# Mutating a minibinder against a Bacillaceae DUF4183 protein

The starting design was a 92-residue minibinder that laid a strand and a helix against its target, a DUF4183 domain-containing protein from Bacillaceae.

Target sequence: MERKKHDITKESRPRLMLPEIGRVEKWFKLSQKVNVTQFCTQSDGKKRVYNNKDAVIDHSTSMILDPCYVSYINLFVNGVLQPATLYEVKRGVLILKSADVPAKHVPLILQFIKIEP

Starting binder: GRRVRHRIRVEVEIRRIERNGRPALRISGVYRGVRVEQVVPAPVRPLTEAQLRRFARGMLKALLLQKLQEHPELLAEFLDSILEFDVRVRVN

In silico complex, binder last:
């Protein structure tokens, strides 16, 4: 027969006393899930508007997500974090608002952080 | 004042690698034995050491939050080190 798993503790399941402690630990685990994905593309030296078809597939783990469903977003241009005022994100679209367009081949990395209850 | 912080250290390694013939960086961090990493396209313009540290910090902070959910005591410590907020107490 199989077994239990188990038993993490040293021993048994003295978990009946631990339900309160277990609840606290689950509560401190925040009962929230943090999910991080990235969308990577590169500049052509000219355009300011990027969409999902611009993905560098090897480095992208998601499409350009709708900001309404993520907790916050970071944009790195050539590895440099951009102030939020220098870009706009919509579902499937990234728009650069900086005065200069990044040079050709410069990588753009959108990092999406989603924190859910 | 009361800005005493418990500074933590994340050990960071950045390695230049190739992915499909293109330059990439593997950015990894270790905090209290918990390891995270991410591969990203390499910057085409050189970054200073300070810029590289900020890049690594920006990339790894969220990944550590994601991974540390499996280690609640470490998550609490990590959050304490990166968050500051004022506290007002009322005692009954």
């Amino acid at each position: 027969m199989e077994r239990k798993k188990h038993d993490i503790t040293k021993e048994s399941r003295p978990r009946l006393m631990l339900p309160e402690i277990g609840r606290v630990e689950k509560w401190f685990k925040l009962s929230q899930k943090v999910n991080v994905t990235q969308f990577c593309t590169q500049s052509d030296g000219k355009k300011r508007v990027y969409n999902n078809k611009d993905a560098v597939i090897d480095h992208s783990t998601s499409m350009i997500l709708d900001p309404c469903y993520v907790s916050y977003i970071n944009l790195f241009v050539n590895g440099v974090l951009q102030p939020a005022t220098l870009y706009e994100v919509k579902r499937g679209v990234l728009i650069l608002k900086s005065a200069d367009v990044p040079a050709k081949h410069v990588p753009l990395i959108l990092q999406f952080i989603k924190i859910e209850p | 004042g009361r800005r005493v912080r418990h500074r933590i250290r994340v050990e960071v390694e950045i390695r230049r690698i190739e992915r499909n013939g293109r330059p990439a960086l593997r950015i990894s961090g270790v905090y209290r034995g918990v390891r995270v990493e991410q591969v990203v396209p390499a910057p085409v313009r050189p970054l200073t050491e300070a810029q590289l540290r900020r890049f690594a910090r920006g990339m790894l902070k969220a990944l550590l939050l994601q991974k540390l959910q499996e280690h609640p005591e470490l998550l609490a410590e990590f959050l304490d080190s990166i968050l500051e907020f004022d506290v007002r107490v009322r005692v009954n």

The binder's third strand ran past target Q38 and I109, and the following loop made backbone hydrogen bonds to target N78. Its first helix covered a largely hydrophobic surface stretching from target F76 to V34, while binder R19 and N20 hydrogen-bonded to target D58. All structures and binding effects described here are model predictions, not experimental findings.

Each variant was made from the template, meaning the best design up to that point. Residues belong to the binder unless assigned to the target.

## I82->L

I82, in the second helix, had no steady contact with the target. As a result of I82->L, predicted affinity increased greatly, and the variant became the template. L82 made no steady contact either, but the pose shifted, bringing L79 against target F28 and R19 against target D58. The benefit was probably indirect, perhaps through leucine's greater preference for helices.

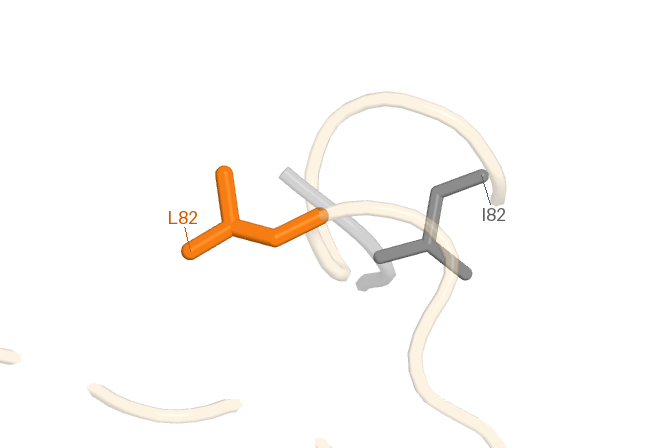
I82->L, with the old binder overlaid on the new pose, the old side chain gray and the new one orange; target residues, blue elsewhere, are too distant to appear. Throughout, dashed lines are the polar contacts of just the one model drawn; the text goes by what most predictions agree on, which may be fewer bonds.

## V40->R, Q66->K and Q69->M

V40, in the third strand, rested on target I109, while Q66 and Q69 in the first helix hydrogen-bonded to the backbone of target V36 and V34, respectively. Under these mutations, predicted affinity went down. The binder adopted a different pose, with M69 against target Y72 and neither R40 nor K66 steadily engaged. Charges facing hydrophobic surface may have disfavored the original arrangement.

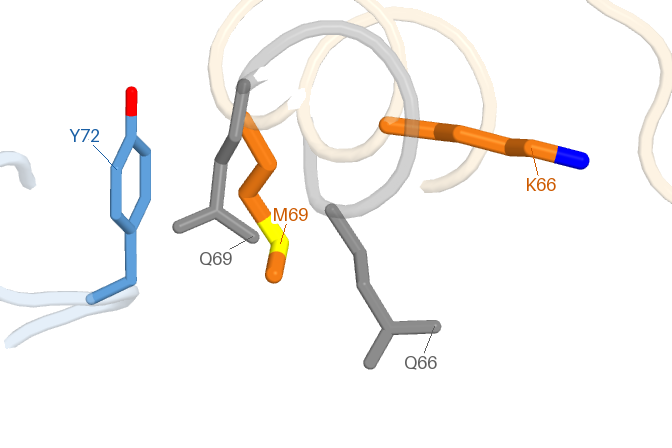
Q69->M and Q66->K with target Y72, the old binder overlaid on the new pose.

## Q69->S

Besides its hydrogen bond, Q69 lay against target K33 and V34. Once serine was introduced, the binder was predicted to be neither tighter nor weaker, and the template stayed. S69 still touched both residues but lacked the bond, and a shift in pose cost the M59 backbone bond to target Q111 and the L63 contact with target V36. These interactions appeared dispensable.

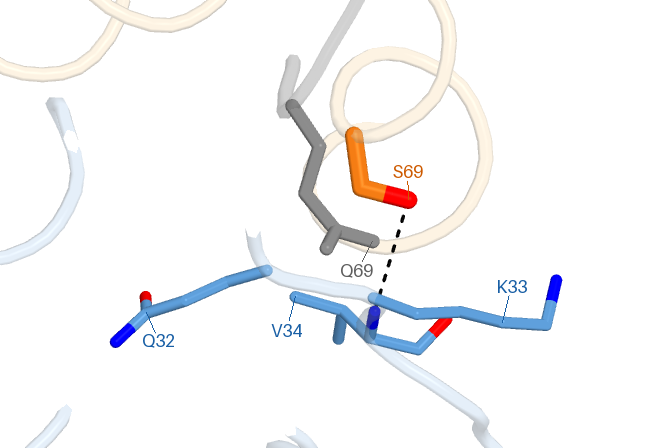
Q69->S beside target Q32, K33 and V34.

## P41->T, R53->K and Q69->V

P41, in the third strand, nestled among target C40, H59, P107 and I109. In the first helix, R53 had no steady partner and Q69 met target K33 and V34. With these mutations, computed affinity decreased sharply. The binder could not be placed reliably, so there were no new contacts to interpret. Losing the well-enclosed proline ring was a plausible cause, but was never tested alone.

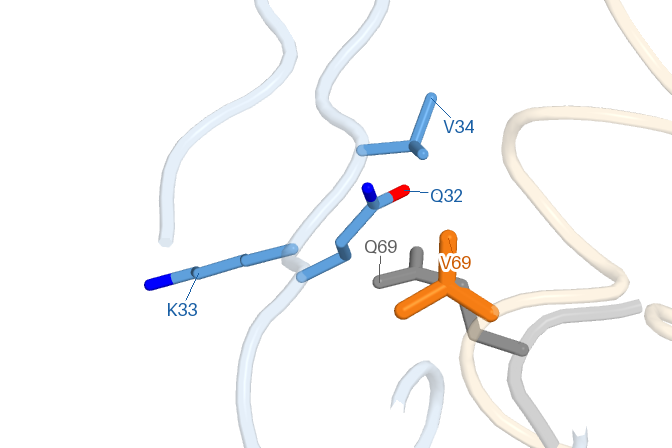
Q69->V near target Q32, K33 and V34, the variant overlaid on the earlier pose.

## R32->E

R32 sat in a loop without lasting target contact. Under this charge reversal, predicted affinity went down steeply. E32 was also unengaged, and the shifted pose lost the M59 bond to target Q111 and the L63 contact with target V36. The same losses had been tolerated with Q69->S, so the contacts did not explain the result.

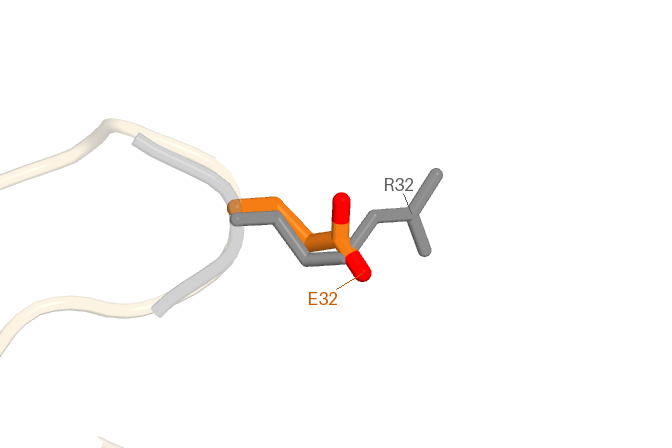
R32->E, the old binder overlaid on the new pose, with no target residue near enough to draw.

## R22->L, G58->V and Q69->S

R22, in the second strand, formed a salt bridge with target D58. In the first helix, G58 only grazed target F76 and Q111, and Q69 met target K33 and V34. Once these mutations were introduced, the design became a tighter binder in the prediction and took over as template.

V58 now leaned on target F76 and S69 stayed against target K33 and V34. The pose shifted, L22 had no steady partner, and R19 stopped packing against target D58. Since Q69->S alone had been neutral, the gain probably involved the other mutations, with valine covering an aromatic ring the most visible candidate.

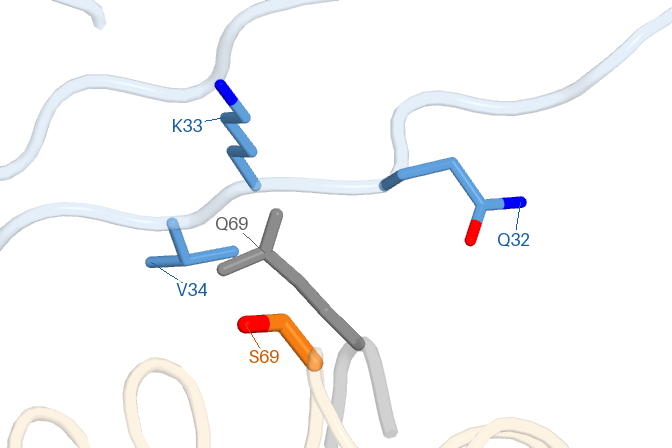
Q69->S with target Q32, K33 and V34.

## Q38->F

Binder Q38, in the third strand, lay against the target's own Q38. As a result of Q38->F, modelled affinity decreased. The ring found no stable contact, although L63 returned to target V36. The polar target glutamine seemed better matched by a flexible amide than by a rigid aromatic group.

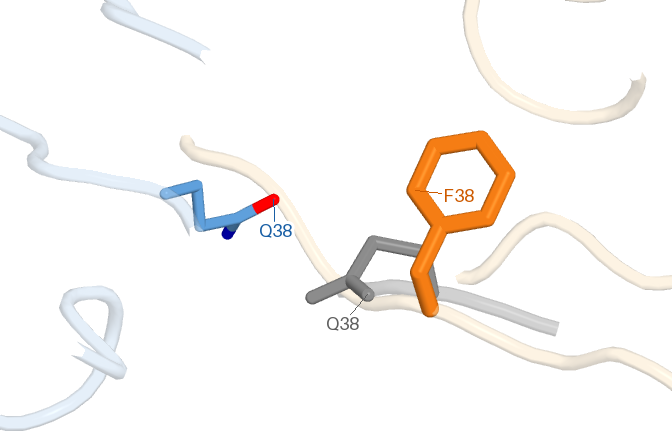
Binder Q38->F opposite target Q38.

## R45->T

R45, in the loop after the third strand, bonded to target N78 through its backbone. Under R45->T, predicted affinity held steady, and the mutation was not kept. T45 preserved that bond and added a side-chain bond to the same residue, while L47 reached target G79 and V44 left target H105. The backbone interaction apparently mattered more than the arginine side chain.

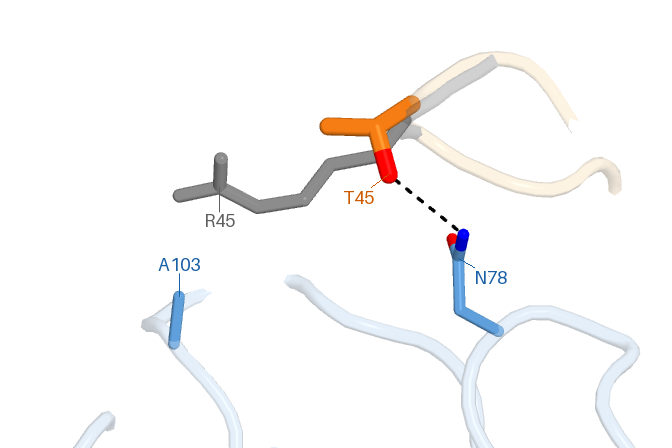
R45->T with target N78 and A103.

## Q51->Y

Q51, in the first helix, only brushed target G79 and V80. Once tyrosine was introduced, the binder became weaker in the model. Y51 settled on both residues and hydrogen-bonded to the backbone of target N78. However, the pose shifted, V44 lost target H105 and P107, and R45 lost its backbone bond. The larger ring seemed to gain its contacts at the loop's expense.

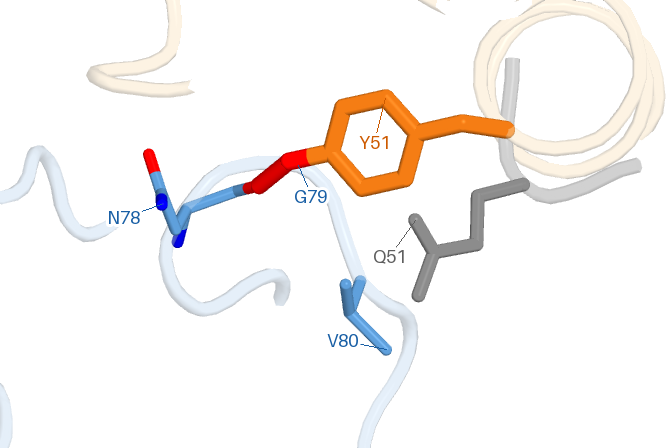
Q51->Y with target N78, G79 and V80, the old binder overlaid on the new pose.

## V44->T, F55->Q and V58->K

Loop residue V44 sat against target H105, V106 and P107. In the first helix, F55 covered target F76, G79 and I109, and V58 also touched target F76. As a result of these mutations, predicted affinity decreased greatly. T44 kept its backbone bond but lost target V106 and P107, Q55 lost target I109, and K58 lay along target F76 and L81. Making all three positions polar probably eroded hydrophobic burial, though their shares could not be separated.

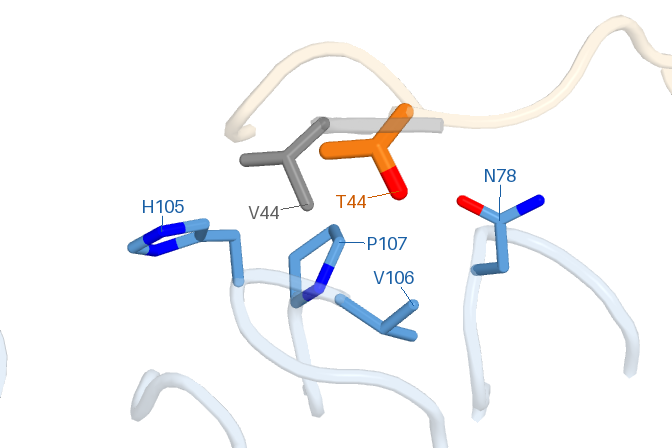
V44->T with target N78, H105, V106 and P107.

## R45->K, L47->F and Q66->M

R45 bonded to target N78, and its loop neighbor L47 skimmed target N78 to V80. Q66 lay along target V34 to V36, bonding to the latter's backbone. Under these mutations, computed affinity went down. K45 kept the backbone bond and F47 touched target G79, but V44 left target H105 and A62 left target I113. M66 preserved the packing without the hydrogen bond, a loss that may have contributed.

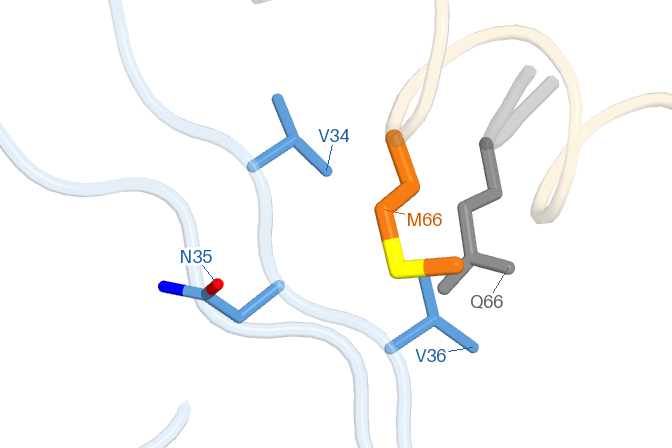
Q66->M along target V34, N35 and V36.

## P43->L

Loop residue P43 rested on target N78. Once leucine was introduced, predicted binding was neither tighter nor weaker, and the template kept its proline. L43 reached target G79 as well as N78, while R19 lost target H59. These small changes may have offset each other.

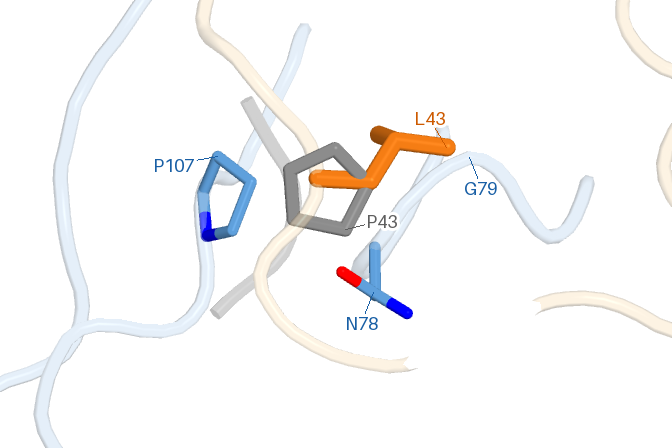
P43->L with target N78, G79 and P107.

## V40->W, F55->M and L65->I

V40 and F55 shared target I109, with F55 also covering target F76 and G79, while L65 in the first helix hardly reached target V34. With these mutations, predicted affinity decreased sharply. W40 touched target F76 and I109 and bonded to target Q38, and I65 met target V34. Yet M55 retained only target F76, M59 lost that ring, and V44 lost target P107. Redistributing bulk over this patch may have unseated the neighboring side chains.

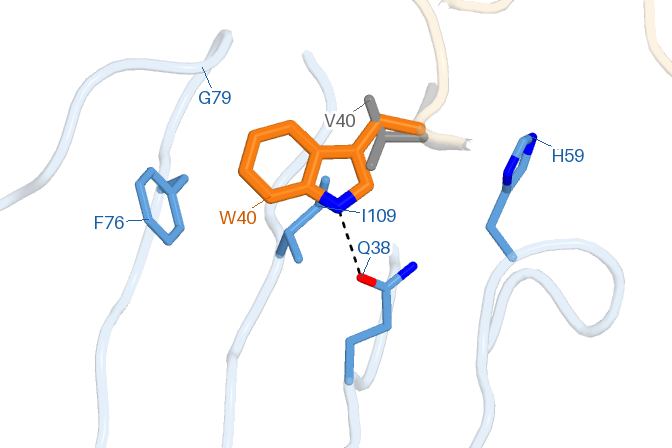
V40->W among target Q38, H59, F76, G79 and I109.

## Q66->E, S69->A and L79->G

Q66 bonded to the backbone of target V36, S69 touched target K33 and V34, and L79 in the second helix had no steady contact in this template. Under these mutations, modelled affinity held steady, and none was carried forward. E66 kept the packing and a backbone hydrogen bond, while A69 kept only target V34. In the shifted pose, G79 grazed target S12 to P14 and R3 approached the like-charged target R15. Position 66 seemed to tolerate another hydrogen-bonding side chain of similar shape.

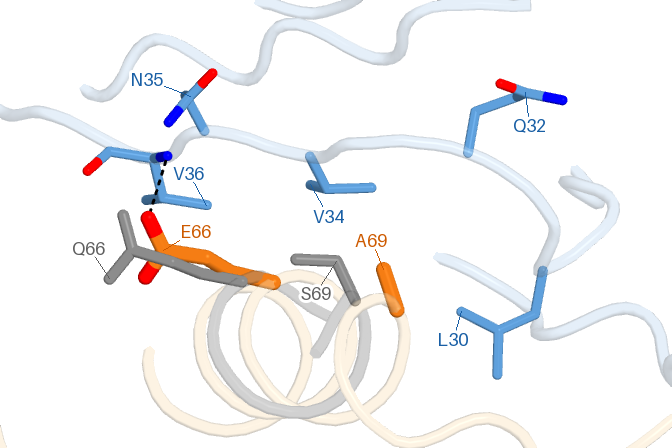
Q66->E and S69->A with target L30, Q32, V34, N35 and V36, the old binder overlaid on the new pose.

## Q38->T

The template's Q38 still lay against target Q38. Once threonine was introduced, the design became a weaker binder by prediction. T38 traded that packing for a hydrogen bond, and S69 came away from target K33 and V34. Taken with the phenylalanine result, this suggested that glutamine's reach and flexibility mattered more than polarity alone.

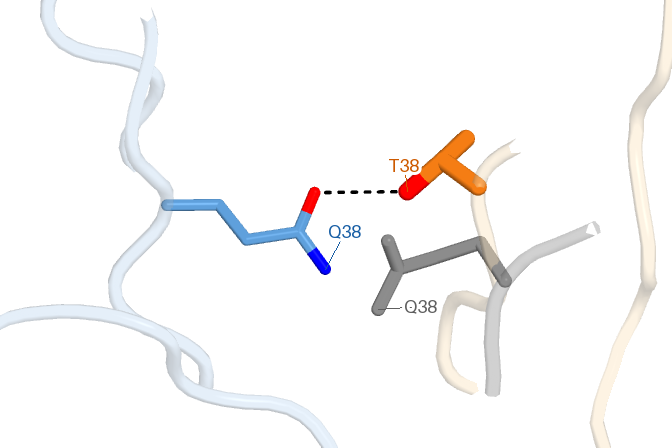
Binder Q38->T opposite target Q38.

## L75->Y and E84->Q

Neither L75, in the second helix, nor E84, in a loop, touched the target consistently. As a result of these mutations, predicted affinity increased, and both were kept. Y75 reached target V34, while Q84 remained unengaged. The ring may have extended the hydrophobic cover provided by the first helix, although removing the glutamate's charge could also have helped.

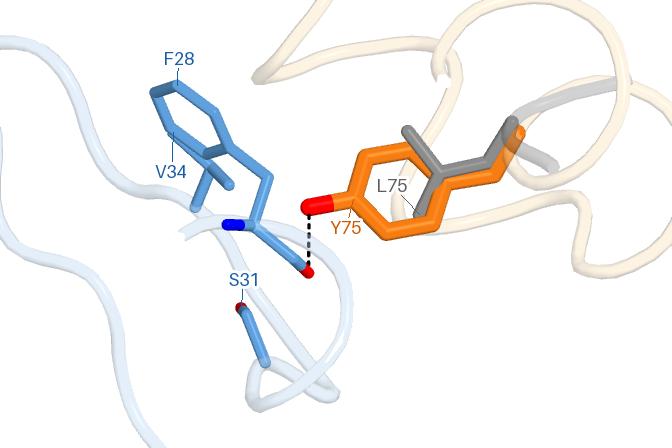
L75->Y with target F28, S31 and V34, the old binder overlaid on the new pose.

## The design with R22->L, G58->V, Q69->S, L75->Y, I82->L and E84->Q

This template was the best design overall, with a confidently modelled interface and far better predicted binding than the start.

Final binder: GRRVRHRIRVEVEIRRIERNGLPALRISGVYRGVRVEQVVPAPVRPLTEAQLRRFARVMLKALLLQKLSEHPELYAEFLDSLLQFDVRVRVN

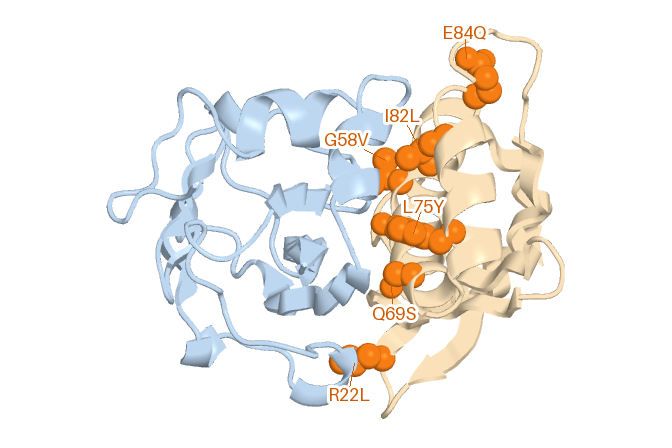
The whole final complex, with the target pale blue, the binder pale orange and side chains that differ from the start as orange spheres.

## What this target wants from a binder

The predictions favored closely fitted nonpolar side chains over target F76, P107 and I109: a compact valine at 40, proline at 41, valine at 44 and an aromatic ring at 55, supported by V58 and M59. Target V34 and V36 offered another hydrophobic surface, covered by A62, L65 and Y75. Much of this evidence came from combined mutations, so it supported the pattern more firmly than any single residue.

Among polar contacts, the models favored backbone bonds from positions 44 and 45 to target N78, glutamine at 38, and a side chain at 66 able to bond to the backbone of target V36. There was more freedom for the side chains at 43 and 45, and a small residue sufficed at 69.

The predictions argued against polar or charged replacements in the hydrophobic center, and against bulky rings at 40 or 51, whose new contacts came with the loss of established ones. Positions without steady target contact also mattered, with leucine strongly favored over isoleucine at 82 and glutamate strongly disfavored at 32.